# Designing a minibinder for a halobacterial output domain

The target is a halobacterial output domain-containing protein from Natrialbaceae.

Target sequence: MDDDRATTDDEIERLRSRPPGHDSDDPYEDVTLETLPDWWAQAVRLFENHNLRPFRPSRFADGELTHEVVDRLERDFDVTIRIAGVDVRYGDDWTVFVDDELVASIPRRRSRDGHTVFERSSAEFESIIRSGVGDQ

Starting binder sequence: GISIKEELESLLEAGLSLSQLTNIAMFLVFAEIEKLGDRSKELRDQFEEIFEEVVFYPNKISKREIVKKLINILDEVEELKKQ

Computed backbone of the complex, before any changes:
């Protein structure tokens, strides 16, 4: 029997590489959720439990997963990062916080199939964080 | 009875954990969104984004922030009902 882990990794890579707005099917139909990172699996289950559309993790403009970039930068700079909608309506920019201090706003869009894309690259986002840490 | 907004505000005083409050509050608000049918697409998008914030930032978002965001959704539900 071939390595089930290798097959599971292919399915995870498919989920990572799928561009926003091009996924009309249930992306988790053939995925064993326990093989996803905990944050991803929790979100999938929570969306299903509340009868929402299939969870699609937010991304930066270069396709990098927001959660993974944020997690990495939090470790690299030893800070807490949050990207949040503060007093927003549909279409408004969101706010970037470093250690609860506002450091920038960040534009975003949400595709028809439920992907949020922040309209900065992960490299640009890292520059924002680096500048915010330096000013603190 | 009491309005959904009043229920949401009372949850802040009930001593609930973030998870308990979130589950109750989101159930109440989603039920209101569902009543709008096809007119609710943008509100469903906003609602889903609040859920995403809660899941990704459970130690970074406050109960008061969640209730405020959900009250804003309810205000938009009321605006759409006027159409």
């Amino acid at each position: 029997m071939d390595d089930d882990r290798a097959t599971t990794d292919d399915e995870i890579e498919r989920l990572r590489s799928r561009p926003p707005g091009h996924d009309s099917d249930d992306p988790y139909e053939d995925v064993t959720l326990e093989t996803l990172p905990d944050w991803w699996a929790q979100a999938v289950r929570l969306f299903e439990n509340h009868n929402l559309r299939p969870f699609r993790p937010s991304r930066f403009a270069d396709g990098e997963l927001t959660h993974e970039v944020v997690d990495r930068l939090e470790r690299d700079f030893d800070v807490t990062i949050r990207i949040a909608g503060v007093d927003v309506r549909y279409g408004d920019d969101w706010t970037v916080f470093v250690d609860d201090e506002l450091v920038a706003s960040i534009p975003r869009r949400r595709s028809r199939d439920g992907h949020t894309v922040f309209e900065r690259s992960s490299a640009e986002f890292e520059s924002i964080i680096r500048s915010g840490v330096g000013d603190q | 009875g009491i309005s959904i907004k009043e229920e949401l505000e009372s949850l802040l005083e009930a001593g609930l954990s973030l998870s308990q409050l979130t589950n109750i509050a989101m159930f109440l608000v989603f039920a209101e969104i569902e009543k709008l049918g096809d007119r609710s697409k943008e509100l469903r998008d906003q609602f889903e984004e609040i859920f995403e914030e809660v899941v990704f930032y459970p130690n970074k978002i406050s109960k008061r922030e969640i209730v405020k965001k959900l009250i804003n959704i309810l205000d938009e539900v009321e605006e759409l009902k006027k159409q």

All structures and binding effects described here are computed predictions, not experimental findings.

## Step 1: E52R/E53T

In the binder's third helix, E52 touches target F55, hydrogen-bonds to S58 and forms a salt bridge with R110. Its neighbor E53 lies against target A84 and W94. Is E52R/E53T predicted to outperform the starting sequence, our working design?

No, it falls far short, and the model cannot place it reliably on the target. Arginine at 52 would bring a positive charge near target R110, a plausible source of repulsion, but the two replacements cannot be judged separately.

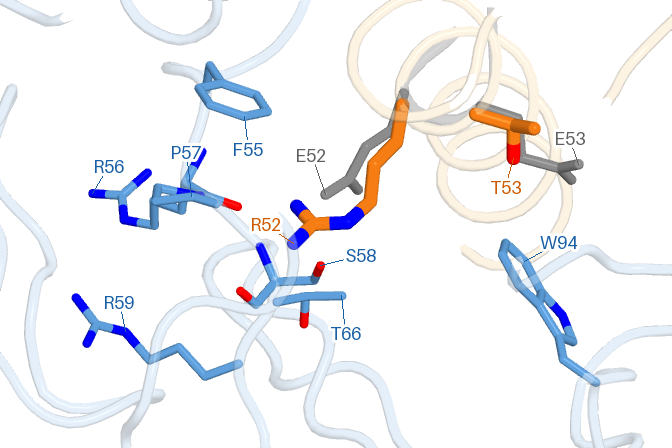
E52R/E53T laid onto the earlier design's pose near target F55, S58 and W94, with old side chains in gray, new ones in orange and target residues in blue. In every panel, a dashed line is a polar contact in that particular model; the discussion ignores those that don't recur across predictions.

## Step 2: Y57L/K60Q

Both positions lie in the loop after the binder's third helix. Y57 rests on target R82, while K60 pairs with target E74, touches T80 and R82, and hydrogen-bonds to the backbone of I81. Is Y57L/K60Q expected to harm binding?

No, it comes out about neutral, and the working design stays. L57 only grazes target I83, and Q60 keeps contact with R82 but loses the salt bridge and hydrogen bond. These loop interactions may add little, perhaps because exposed polar groups are satisfied nearly as well by water.

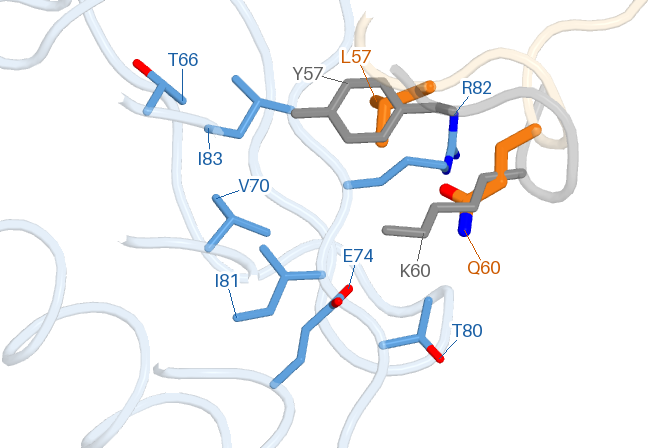
Y57L/K60Q beside target E74, T80, I81, R82 and I83.

## Step 3: F47W

Binder F47, in the third helix, sits against L52 in a target loop. In deciding what to keep, should we expect F47W to bind worse than the working design?

Yes, predicted binding is worse, so phenylalanine stays. The variant has no dependable docked arrangement. Tryptophan's larger ring may not fit here, though there are no reliable contacts to confirm that.

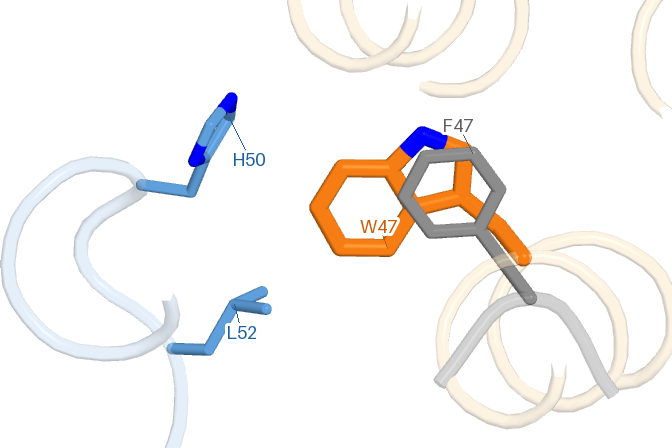
F47W near target H50 and L52.

## Step 4: E42A/E53Q

Along the binder's third helix, E42 touches target Y90, and E53 touches target A84 and W94. Does E42A/E53Q make the binder hold on better in the model?

No, predicted binding weakens, and the pair is dropped. A42 hardly reaches Y90, and Q53 keeps W94 but leaves A84. Nearby, binder E52 loses its contact with target F55 and a hydrogen bond to S58. Either replacement could be responsible, as each gives up some contact and a negative charge near an arginine-rich surface.

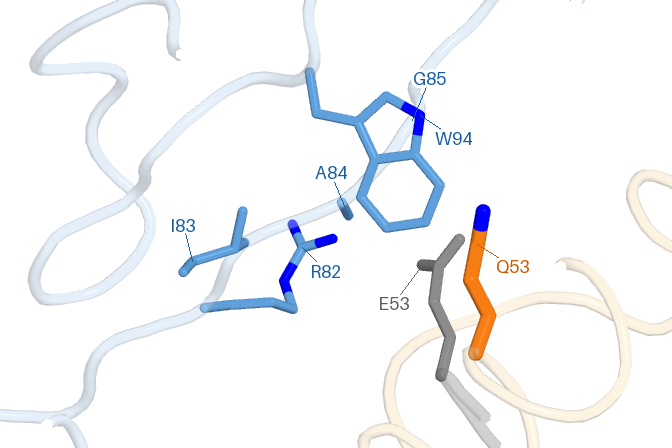
E53Q, from the E42A/E53Q variant, among target R82, A84, G85 and W94.

## Step 5: E53Q

Here only binder E53, which lies against target A84 and W94, is replaced. Is E53Q predicted to outperform the working design?

No, it underperforms and is not kept. Q53 again touches only W94, and binder E52 shifts as it did in step 4, so this replacement is enough to cause a loss. Glutamine is nearly the same size as glutamate, which suggests that the charge matters, possibly because target R82 is close.

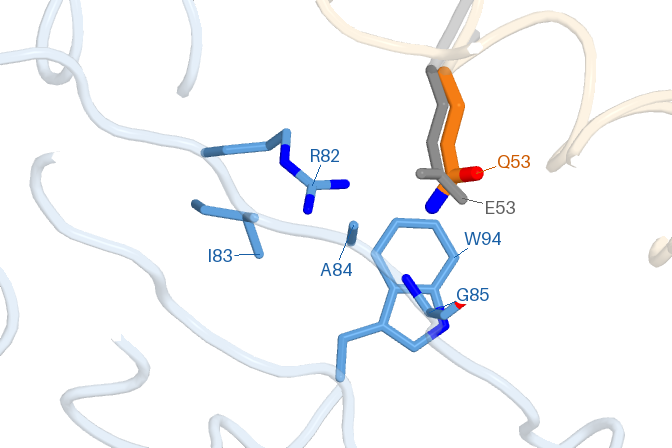
E53Q alone, near target R82, A84 and W94.

## Step 6: E49L/E52Y

Binder E49, in the third helix, lies against target W94 and R110, pairs with R108 and hydrogen-bonds to T116. One turn along, E52 engages target F55, S58 and R110. Is E49L/E52Y deleterious to predicted binding?

Yes, severely, and it is discarded. No trustworthy complex emerges. Neither leucine nor tyrosine can form a salt bridge, so target R108 and R110 may be deprived of partners. As in step 1, the effect of position 52 is not isolated.

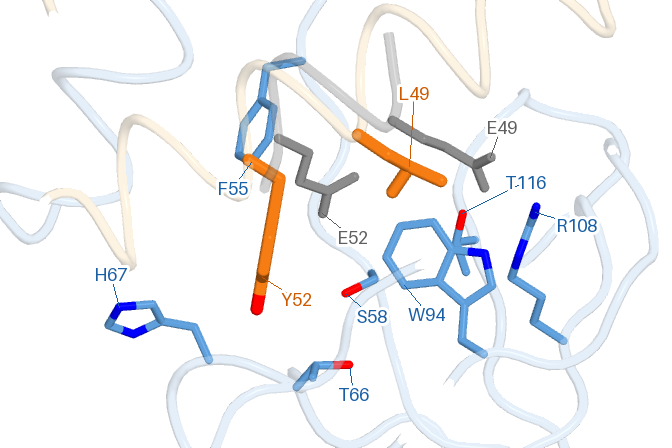
E49L/E52Y near target F55, S58, W94, R108 and T116.

## Step 7: Q46F

Binder Q46, in the third helix, touches only Y90 in a target loop. Should Q46F be expected to bind worse than the working design?

No, it is predicted to bind far better, and it becomes the working design. F46 spreads across target V88, R89 and Y90, and binder I50 now reaches target W94, although the salt bridge from binder E52 to R110 is lost. The ring probably buries a nonpolar patch formed by the valine, the tyrosine and the arginine's hydrocarbon stem, which glutamine covers poorly.

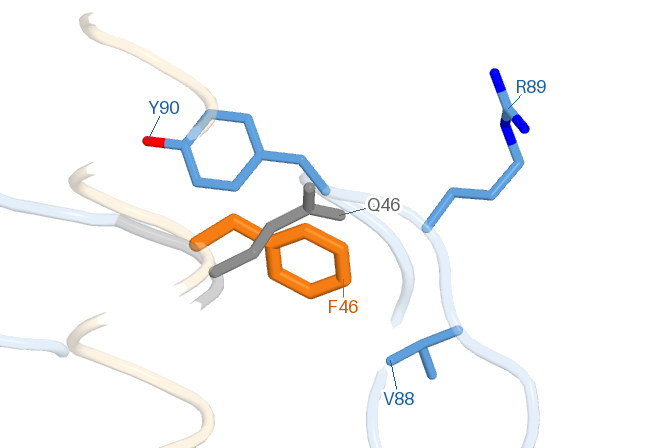
Q46F against target V88, R89 and Y90.

## Step 8: F46R

Binder F46 now covers target V88, R89 and Y90. Does F46R improve the modelled grip on the target?

No, it makes predicted binding much worse, and F46 stays. R46 retains only Y90, and binder I50 loses target W94. New contacts elsewhere do not compensate. Length is apparently no substitute for a nonpolar ring, and a positive charge beside target R89 may add a penalty.

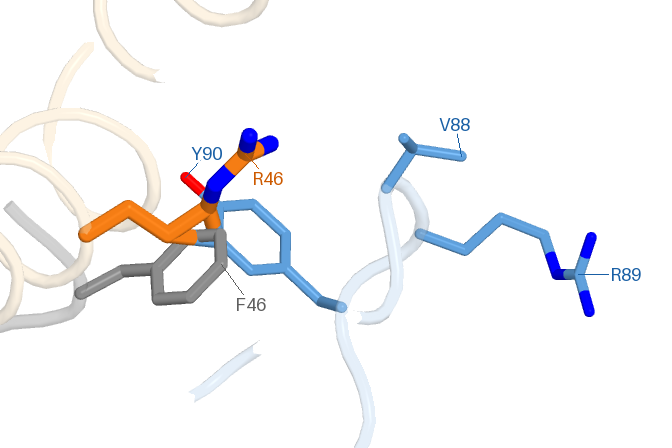
F46R beside target V88, R89 and Y90.

## Step 9: K69M

K69, in the binder's fourth helix, hydrogen-bonds to the backbone of target G85. Does K69M outperform the working design in the predictions?

No, it does far worse and is set aside. M69 settles against target V86, as do binder E65 and K68, while binder E76 loses touch with target R89. Methionine has a similar reach to lysine but cannot donate a hydrogen bond. The bond to G85 probably matters more than the added nonpolar contact, perhaps by holding this helix in position.

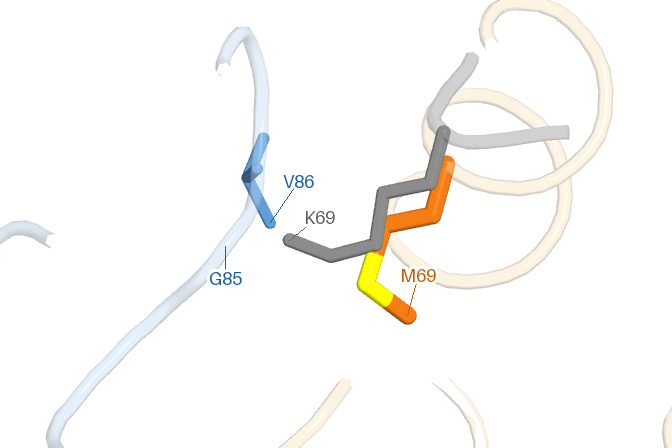
K69M next to target G85 and V86.

## Step 10: F46Q/F51L

In the binder's third helix, F46 covers target V88, R89 and Y90, while F51 meets target L46, F47, H50 and L52. Is F46Q/F51L predicted to be harmful?

Yes, computed binding declines, and the working design is unchanged. Q46 touches R89 and Y90 and hydrogen-bonds to the Y90 backbone, but gives up V88. L51 keeps only target L46 and F47. Undoing the replacement from step 7 could account for the decline, so this says little about leucine at 51.

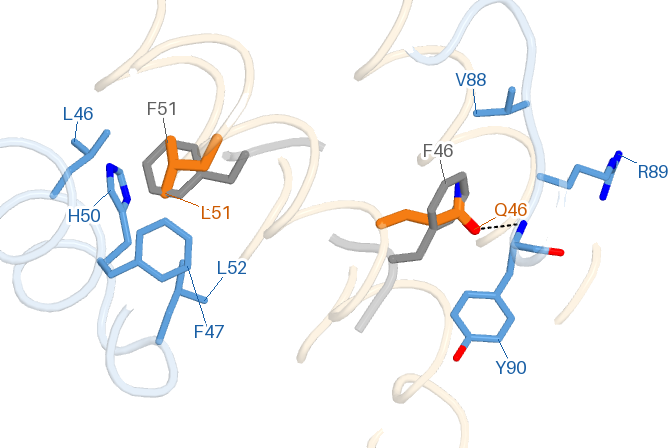
F46Q/F51L with target V88, R89 and Y90 at one site and L46, F47, H50 and L52 at the other.

## Step 11: E34A

E34, in the binder's second helix, has no lasting contact with the target. Should we expect E34A to bind worse than the working design?

No, the prediction is about the same, and the replacement is not adopted. A34 also stays clear of the target, and the loss of a contact between binder E49 and target R110 has little apparent effect. A helix-friendly residue away from the interface probably has little to disturb.

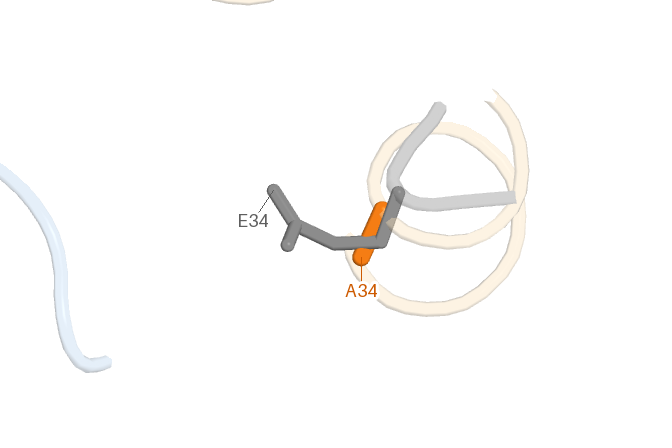
E34A, with no target residue close enough to be drawn.

## Step 12: K41D/F51V

Both positions are in the binder's third helix. K41 makes no persistent target contact, whereas F51 touches target L46, F47, H50 and L52. Is K41D/F51V predicted to make the binder stick better?

Yes, modelled binding improves, and both replacements join F46 in the working design. D41 remains out of contact, V51 touches only target F47, and binder F56 trades target W39 for V70. These contacts do not readily explain the gain. Aspartate may suit the positively charged site from a distance, or valine may let the helix seat differently, but neither is tested alone.

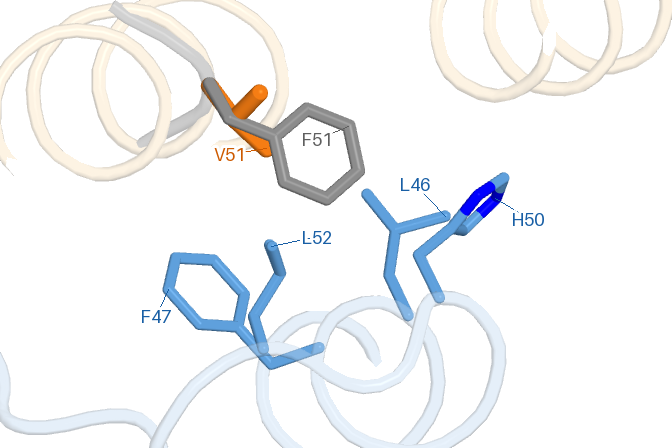
F51V, from the K41D/F51V variant, facing target L46, F47, H50 and L52.

## Step 13: K69F/E76K

In the binder's fourth helix, K69 hydrogen-bonds to the backbone of target G85, despite lying near the like charge of R82. E76 rests against target R89. Is K69F/E76K expected to outperform the working design?

No, it underperforms by a wide margin and is rejected. F69 merely brushes G85 and V86, K76 has no stable contact, and binder F46 loses target R89. Removing the G85 hydrogen bond echoes step 9, though a lysine near R89 could also contribute.

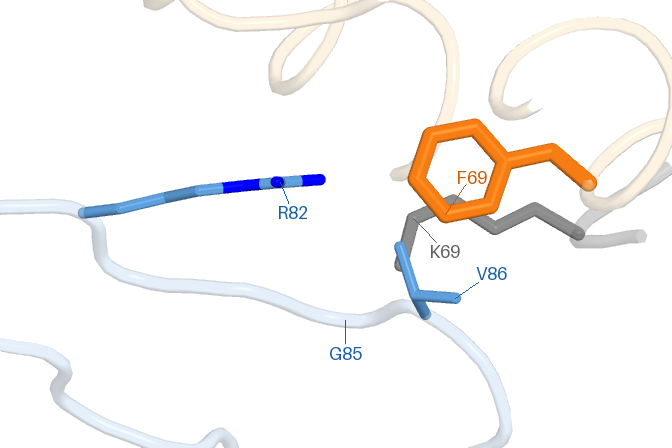
K69F, from the K69F/E76K variant, near target R82, G85 and V86.

## Step 14: K68S

Binder K68, in the fourth helix, forms a salt bridge with target D87. Is K68S deleterious in the model?

No, predicted binding is essentially unchanged, and the working design keeps K68. Serine scarcely reaches D87, so the salt bridge appears dispensable. Adjacent lysines can evidently play quite different roles.

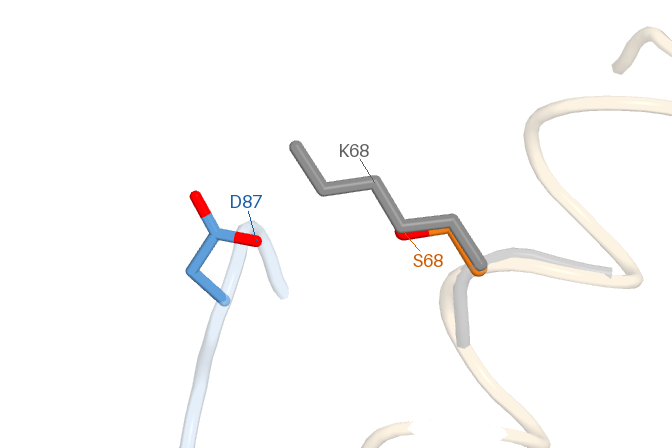
K68S beside target D87.

## Step 15: F30A

F30, in the binder's second helix, leans on target L52. Should F30A be expected to bind worse than the working design?

Yes, it is predicted to be weaker, so F30 remains. A30 makes no sustained target contact, and the other contacts hold. The likely cost is lost nonpolar cover for L52, although the ring might also support the binder's own fold.

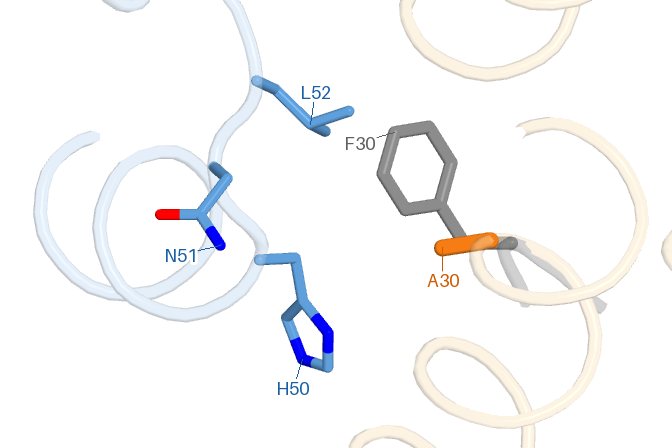
F30A near target H50, N51 and L52.

## Step 16: E48Q/K69M

Binder E48, in the third helix, touches target F47, L52 and R53, hydrogen-bonds to the R53 backbone and forms salt bridges with R53 and R110. In the fourth helix, K69 hydrogen-bonds to target G85. Does E48Q/K69M improve predicted binding?

No, it makes it much worse, and the pair is dropped. Q48 keeps target F47 and the backbone bond but loses the salt bridges, M69 only skims G85, and binder E52 leaves target S58. Since K69M alone is very damaging in step 9, the cost of neutralizing E48 remains uncertain.

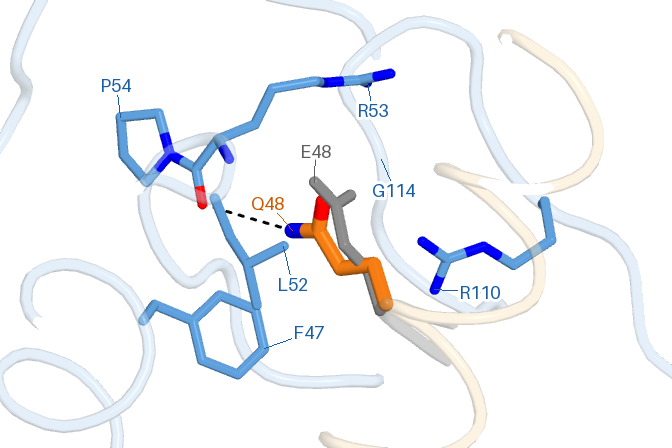
E48Q, from the E48Q/K69M variant, among target F47, L52, R53 and R110.

## The resulting design

The best design overall is K41D/Q46F/F51V, from steps 7 and 12. It is predicted to bind far better than the starting sequence, and its interface is modelled with confidence.

Final binder sequence: GISIKEELESLLEAGLSLSQLTNIAMFLVFAEIEKLGDRSDELRDFFEEIVEEVVFYPNKISKREIVKKLINILDEVEELKKQ

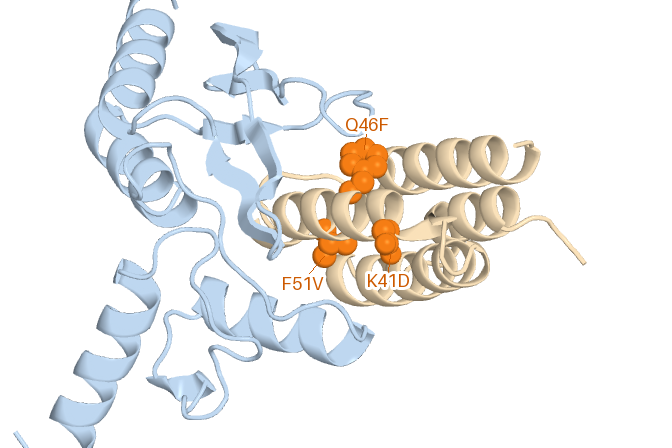
The whole final complex, with the target in pale blue, the binder in pale orange and the K41D, Q46F and F51V side chains as orange spheres.

## What this target wants from a binder

The predictions favor a third helix that combines nonpolar contacts with acidic side chains. The clearest gain comes from phenylalanine at binder position 46, over target V88, R89 and Y90, where glutamine and arginine both do worse. Around target L52, binder F30 does better than alanine and binder F47 better than tryptophan. Valine at 51 and aspartate at 41 are supported only as a pair.

Binder D45, E48, E49 and E53 pair with the target arginines R53, R82, R108 and R110, while E52 hydrogen-bonds to S58. Every variant that replaces E48, E49, E52 or E53 fares worse, though only E53 is tested alone. In the fourth helix, the predictions favor lysine at 69, probably for its hydrogen bond to the target G85 backbone. Binder positions 34, 57, 60 and 68 tolerate the replacements tried.

The changes to avoid, on this computed evidence, are stripping acids from the third helix's binding face, placing positive charges against the target's arginines, resizing the rings beside target L52, and trading binder K69 for a nonpolar side chain.